Side-chain substitutions in a minibinder against a methyltransferase domain protein

The target is a methyltransferase type 11 domain-containing protein from Cyanobacteriota.

Target sequence: MSETDTTPLHTLNPLDRFSDRAEAYVKYRPSYPAAAIDTLLEGLSSPVVAADIGAGTGISSRLLAERGVRVIAIEPNAAMREAAEPHPLVNFRDGTAESTQIADNSVDLVTCFQAFHWFNPEPTLLEFHRILKASGRLAVVWNNRDQEDALTAEYSRIVRQASNNHPAESRMQSVEPLLATPHFTNIREYTFIYRQELDLSGLIGRAMSVSYLPSEGAAYEQAIADLQDLYQQFRNEQGFVYMVYRTSVHLEEAV

Starting binder sequence: EIRVRPEDDLIIVKIYRPNGRPPVVVRLRLRDGRAYLEVAGHEVEIAPTITERELRAAVSRFVDL

Predicted structure:
Amino acid sequence: MSETDTTPLHTLNPLDRFSDRAEAYVKYRPSYPAAAIDTLLEGLSSPVVAADIGAGTGISSRLLAERGVRVIAIEPNAAMREAAEPHPLVNFRDGTAESTQIADNSVDLVTCFQAFHWFNPEPTLLEFHRILKASGRLAVVWNNRDQEDALTAEYSRIVRQASNNHPAESRMQSVEPLLATPHFTNIREYTFIYRQELDLSGLIGRAMSVSYLPSEGAAYEQAIADLQDLYQQFRNEQGFVYMVYRTSVHLEEAV
Amino acid sequence: EIRVRPEDDLIIVKIYRPNGRPPVVVRLRLRDGRAYLEVAGHEVEIAPTITERELRAAVSRFVDL
Repeated sequence: MSETDTTPLHTLNPLDRFSDRAEAYVKYRPSYPAAAIDTLLEGLSSPVVAADIGAGTGISSRLLAERGVRVIAIEPNAAMREAAEPHPLVNFRDGTAESTQIADNSVDLVTCFQAFHWFNPEPTLLEFHRILKASGRLAVVWNNRDQEDALTAEYSRIVRQASNNHPAESRMQSVEPLLATPHFTNIREYTFIYRQELDLSGLIGRAMSVSYLPSEGAAYEQAIADLQDLYQQFRNEQGFVYMVYRTSVHLEEAV
Repeated sequence: EIRVRPEDDLIIVKIYRPNGRPPVVVRLRLRDGRAYLEVAGHEVEIAPTITERELRAAVSRFVDL
């Protein structure tokens, strides 16, 4: 491993596949729109204590913390926790969505950014209800590439083809558990448009930041050629293209 | 607060209602420095930053929540 990739070498299993690309993952992963974060916090009284479940490397936790939220970040993957940029208001813990180890009735907010679709919804929603204070808020956030945008749709096709339709590119997101649960009420959804500005190297870097794409060989060379063609088709006079995302924020309150 | 900003062309709000009624779809847009709320074929000018309570109040003028 190079010195610029300081991800620990102690993990050589599937949990380690992001270790080799941790720097690229952090650099090229999109953030969340400020308006989405402001919206999910609207009406909550400071100081806010939140549990951010499936926190990964802490992008969402830090966005909350930048607004003064005290965050308990739950992430079972040690490599993800160790790669996280520290913030004084963010405390990472081992745990799962179904068993957070957080005390009953102790947080104002539970957040789940790009993670809820991986969890078993019934025990997860029960655990979220357990840790929330009365009338506490649940926020489930998904950030998806906007398939109505021509560049973004073609980019998605290229990546899916190069990954041989890897399951991570197609994991289904469903609002139905949030609608059906008896533990929460008053569901509403806010959708925000977010644009990521990329030059050619950024476009390629974004694609290559995922661990399941090839890093050499014919499929890699074809993906690079396709991304170069895509860039030339869409670049503006300043040499930029725009990846477009739809960020959806689903809000509910504990019953 | 919901903030309608110059870089955001559209915010879509879906308010779910009880008893299987269809969700109410609200569109918030910024045009020429002014903010607008669109619902049920109506458009009204709003402040660029409104609370959820203010949003629901504006919507309730046109649709039962």

Every structure and binding effect described here is computed rather than measured.

1. Problem: The starting binder is the first baseline, the design to beat. What does E52N, in its first helix, do? Solution: It is predicted to diminish binding, so the baseline stands. The glutamate lies against target R188 and forms a salt bridge with it. Asparagine keeps a hydrogen bond to target Y190 and adds one to target E42, but loses R188. The charge pair seems to be worth more than relief from the like charge of E42.

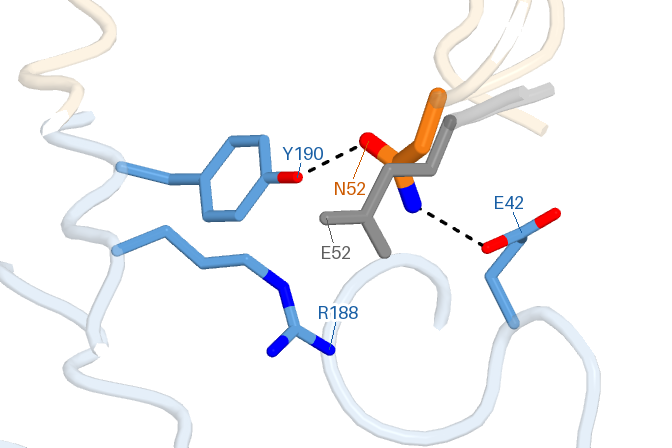
Binder substitution E52N, with the old side chain in gray, the new one in orange, and target E42, R188 and Y190 in blue. Here and below, any dashes link polar atoms that lie close in one sampled model; a bond that most other predictions lack is treated as absent in the text.

2. Problem: What happens when I2Y and R3F put aromatic rings in the binder's opening loop? Solution: The pair scores far below the baseline and is dropped. Binder I2 rests on target Y190 and binder R3 grazes target A35, but the variant cannot be placed reliably on the target. There are no new contacts to interpret, and neither substitution can be singled out.

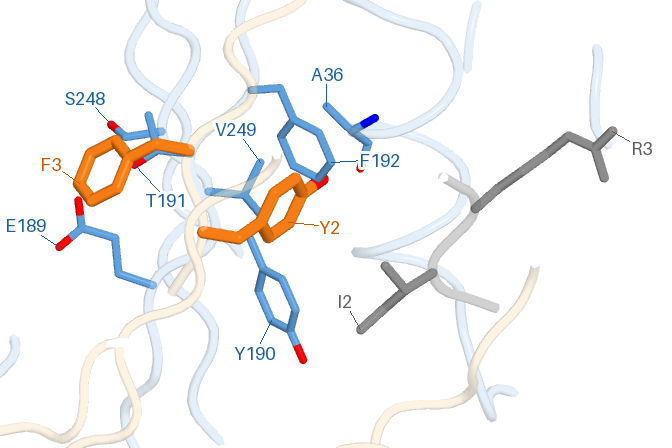
I2Y and R3F laid onto the baseline pose, with target residues including Y190, T191 and F192.

3. Problem: How does D9F, in the binder's first strand, fare? Solution: Predicted affinity increases sharply, and this becomes the baseline. The aspartate has no lasting contact with the target, whereas phenylalanine settles against target F192, I193 and Y194. Next door, binder L10 gains side-chain contact and a backbone hydrogen bond with I193. The ring probably covers a hydrophobic patch ill suited to a charged group, helping the binder and target strands pair further along.

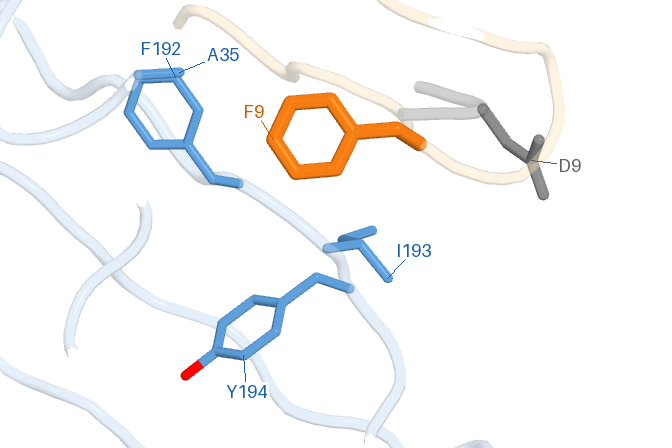
D9F with target A35, F192, I193 and Y194.

4. Problem: With F9 in place, what comes of L10N in the first strand together with E52Y in the helix? Solution: Computed binding goes down steeply, and neither is kept. Binder N10 only brushes target T191, giving up the leucine's packing and backbone bond with target I193. Binder Y52 still leans on target R188, but without the salt bridge or the hydrogen bond to target Y190. Either loss could be costly, and this step cannot separate them.

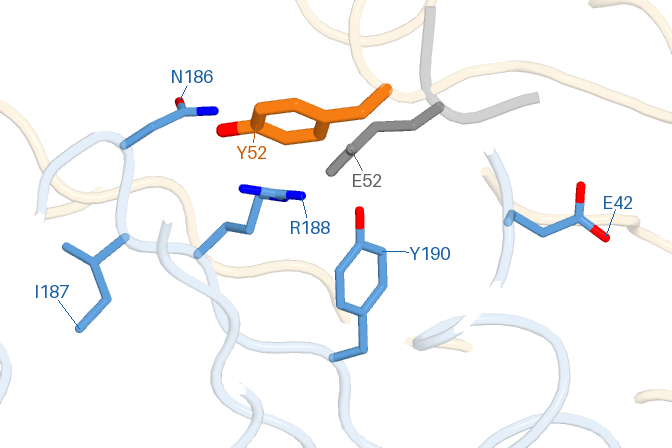
E52Y with target residues including E42, R188 and Y190.

5. Problem: What if E52K reverses the charge at that helix position? Solution: The variant underperforms in silico by a wide margin and is set aside. Lysine puts a positive charge beside target R188, where glutamate makes a salt bridge, and the hydrogen bond to target Y190 disappears. Attraction presumably turns into repulsion, which agrees with step 1 on the value of the charge pair.

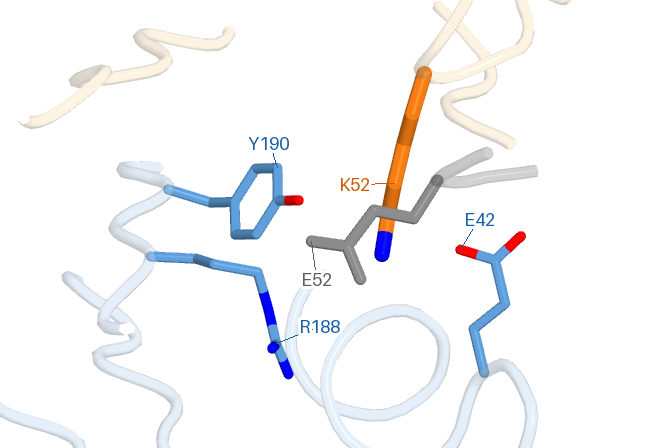
E52K with target E42, R188 and Y190.

6. Problem: How does the design respond to I15Q, in its first strand? Solution: Predicted affinity decreases greatly, so I15 stays. The isoleucine only skims target I187 and R188, while glutamine hydrogen bonds to target N186 and the backbone of I187. Binder R56, however, loses its own bond to N186. Perhaps a hydrophobic residue here supports the arrangement of strand and helix, and new polar bonds cannot make up for its removal.

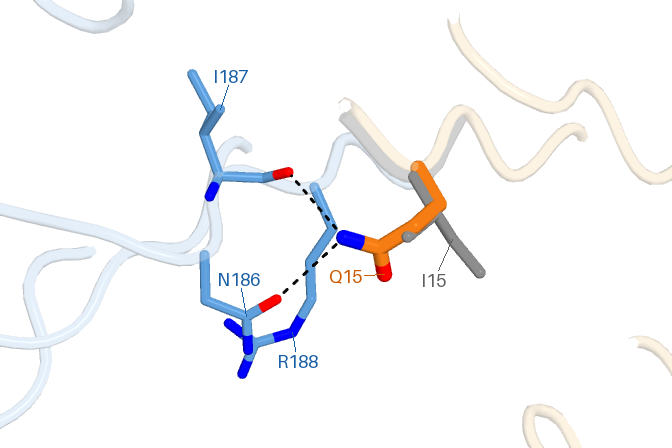
I15Q with target N186, I187 and R188.

7. Problem: E1G removes the side chain of the binder's first residue. What follows? Solution: It is predicted to boost binding and joins D9F in the baseline. Both glutamate and glycine make only glancing contact with target D38 and E42. Elsewhere, binder E52 gains a backbone hydrogen bond to E42, while binder F9 loses its packing with target I193. Taking a negative charge away from an acidic patch is a plausible reason for the gain.

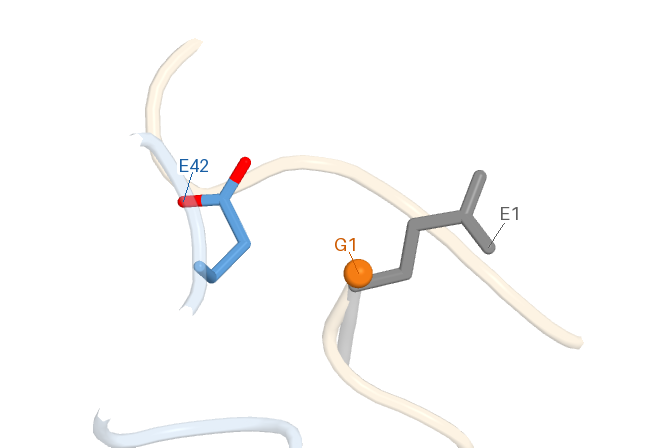
E1G with target E42.

8. Problem: What is the effect of V13F, in the binder's first strand? Solution: It scores below the baseline, and valine is retained. Valine sits against target Y190, and phenylalanine reaches both Y190 and target R188, but binder L55 loses its contact with Y190. The ring may crowd a spot that the binder's strand and helix already share comfortably.

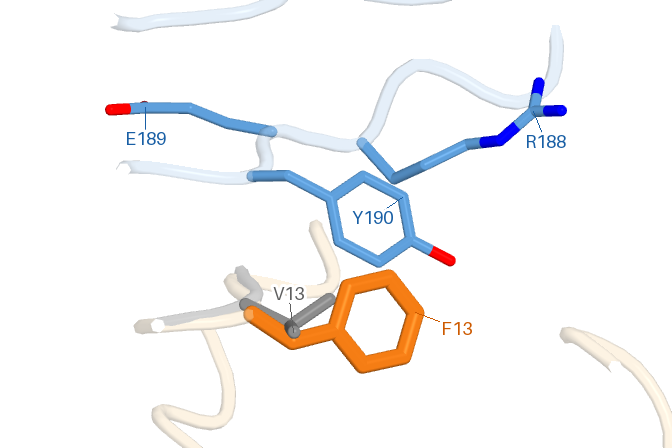
V13F with target R188, E189 and Y190.

9. Problem: Where do the loop substitutions I2Y and D8N leave the design? Solution: Computed binding goes far down, and the baseline is unchanged. Binder Y2 keeps the isoleucine's contact with target Y190 and extends to target T39, while binder L55 again parts from Y190. Binder N8, like the aspartate, lightly meets the surface around target F192. Crowding by tyrosine is a reasonable suspicion, though the pair does not isolate it.

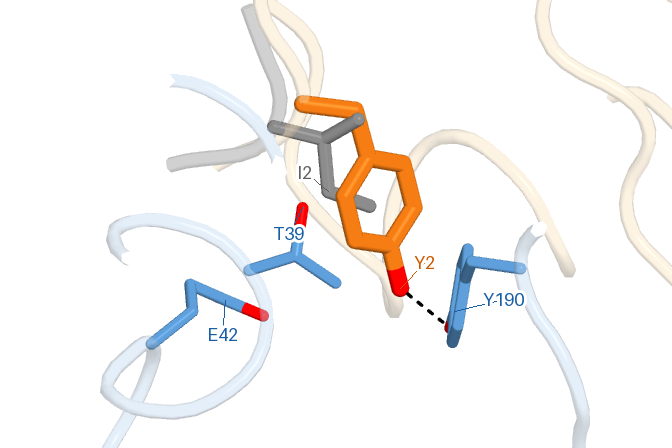
I2Y with target T39, E42 and Y190.

10. Problem: What about Y16T, just past the first strand, combined with R56Y in the helix? Solution: Together they are predicted to diminish binding severely, and both are discarded. Binder Y16 lies across target L179 and I187 and shares a backbone hydrogen bond with I187; threonine keeps only the packing with I187. Binder Y56 lacks the arginine's hydrogen bond to target N186 and scarcely reaches target R188. Both changes may loosen this end of the interface.

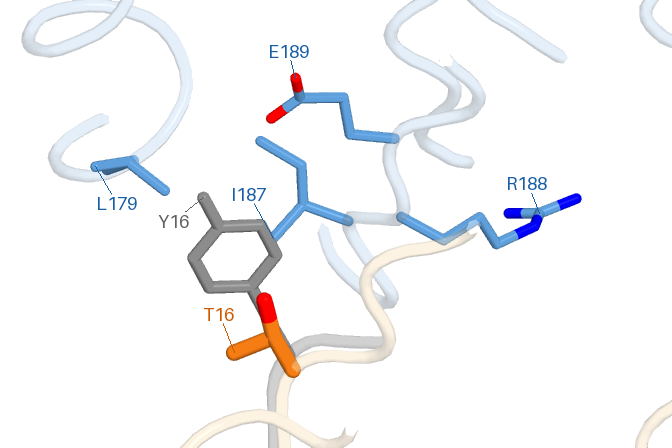
Y16T with target L179, I187, R188 and E189.

11. Problem: How does D8N do when paired with R29F, in the binder's second strand? Solution: This variant outperforms the baseline in silico, and both substitutions are carried forward. Binder N8 now nestles against target F192, which the aspartate only grazes. Binder F9 regains its packing with target I193, and binder T51 meets target E42. Neither residue at binder position 29 engages the target steadily, so any effect there is probably indirect. Credit belongs to the pair, although the result strengthens the suspicion of I2Y in step 9.

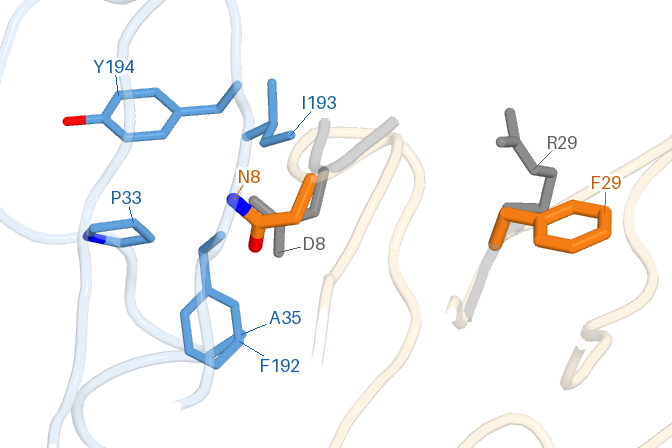
D8N and R29F, with target P33, A35, F192, I193 and Y194.

12. Problem: What does I15T, a smaller branched side chain in the first strand, bring? Solution: It scores well below the new baseline and is rejected. Threonine loses even the isoleucine's faint contact with target I187 and R188. Also gone are the backbone bond between binder Y16 and I187 and the bond between binder R56 and target N186. As with glutamine, a polar replacement disturbs other residues, suggesting that I15 helps position them.

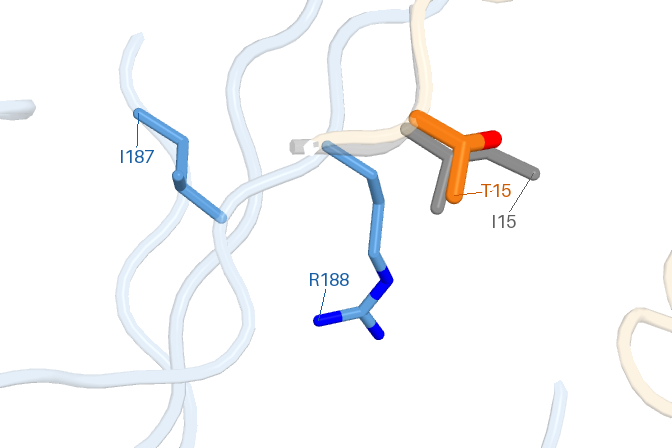
I15T with target I187 and R188.

13. Problem: K14Q takes a positive charge off the binder's first strand. What is the result? Solution: Predicted affinity decreases, so lysine remains. Both residues pair with target E189 through the backbone, but the lysine side chain lies along E189 whereas glutamine hydrogen bonds to it. A neutral amide probably complements this acid less well than lysine, which forms a salt bridge with it in the starting design.

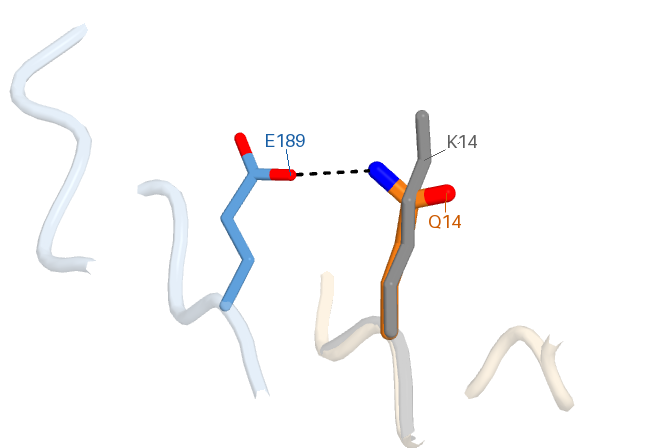
K14Q with target E189.

14. Problem: How do I2K in the opening loop and E52D in the helix work out? Solution: They underperform badly in silico, and the baseline holds. Binder K2 gives up the isoleucine's contact with target Y190 and finds no stable partner. Binder D52 retains hydrogen bonds with target E42 and Y190 but loses the salt bridge to target R188, and the binder shifts on the target. Aspartate may be too short despite its charge, though I2K could share the blame.

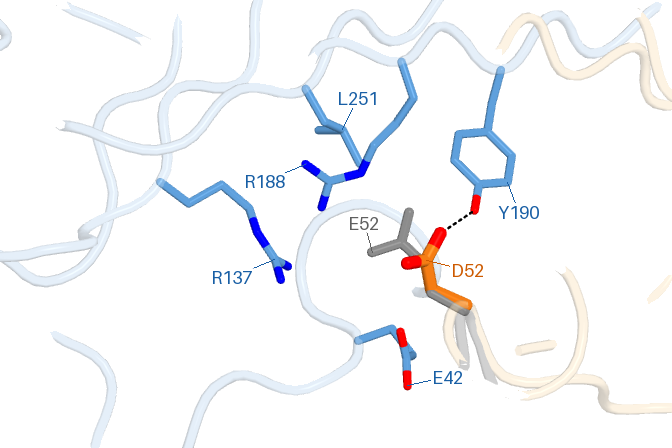
E52D with target E42, R137, R188, Y190 and L251.

15. Problem: What do I12L in the first strand and Y16F just beyond it do? Solution: Computed binding goes down markedly, so neither is adopted. Leucine preserves the isoleucine's backbone bond with target T191 and its contact with target I193. Phenylalanine still covers target L179 and I187 and adds target R188, but the backbone bond to I187 is lost, as is the packing of binder K14 with target E189. These modest changes do not fully explain so large a drop.

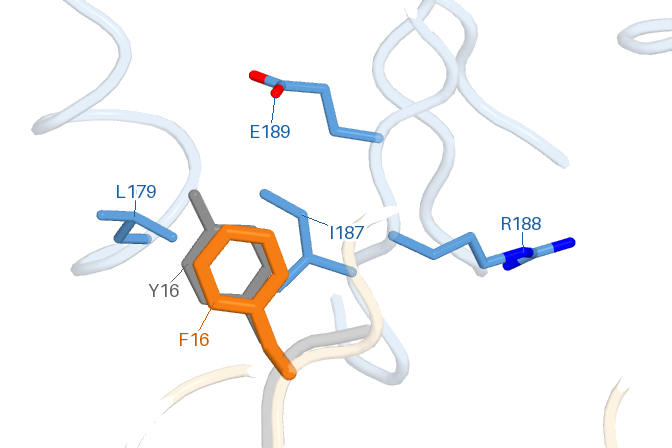
Y16F with target L179, I187, R188 and E189.

16. Problem: What happens with K14D, in the binder's first strand? Solution: It is predicted to diminish binding drastically and is not kept. Lysine lies against target E189 and pairs with its backbone, while the aspartate variant has no trustworthy modelled position. Repulsion between the acids would fit the milder loss with neutral glutamine, but this is an inference from chemistry.

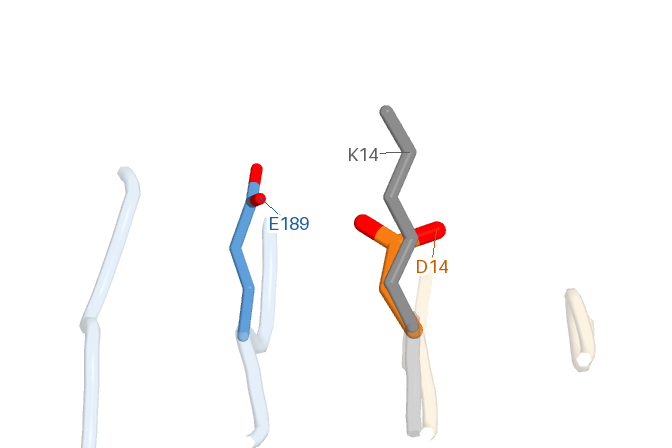
K14D laid onto the baseline pose, with target E189.

The best design overall is the baseline from step 11. It carries E1G, D8N, D9F and R29F, scores far above the starting binder, and has a confidently predicted interface.

Final binder sequence: GIRVRPENFLIIVKIYRPNGRPPVVVRLFLRDGRAYLEVAGHEVEIAPTITERELRAAVSRFVDL

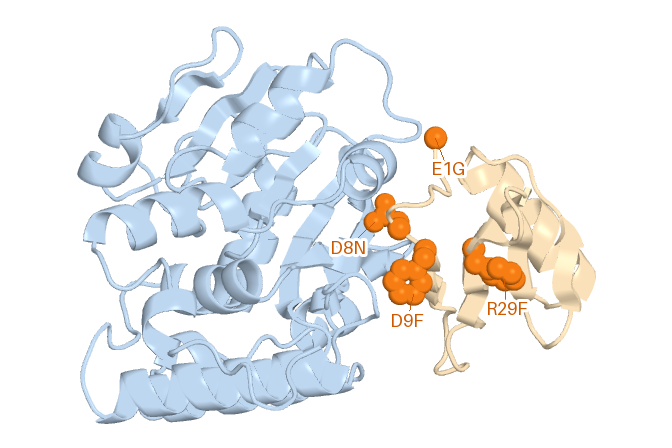
The whole final complex, with the target in pale blue, the binder in pale orange, and side chains that differ from the start as orange spheres.

What, then, does this target want? The predictions favor a binder strand that pairs backbone to backbone with the target from I187 to I193, supported by hydrophobic side chains. Phenylalanine at binder position 9, beside target I193 and Y194, gives the clearest gain. Binder L10 and I12 also cover I193, binder I11 meets target F192, and binder Y16 holds the far end at target L179 and I187. Around target Y190, the aliphatic binder residues I2, V13 and L55 appear to fit well together.

Among charges, the predictions favor lysine at binder position 14 opposite target E189, and glutamate at position 52, long enough to reach target R188, with binder R56 bonding to target N186 nearby. They prefer glycine to glutamate at position 1, near target D38 and E42, and support binder N8 and F29 as a pair.

They argue against aromatic bulk at binder position 13 and probably position 2, polar residues at 15, loss of the positive charge at 14, and any change at 52 that breaks the salt bridge. An added contact is no guarantee of better computed binding when a neighbor loses its own.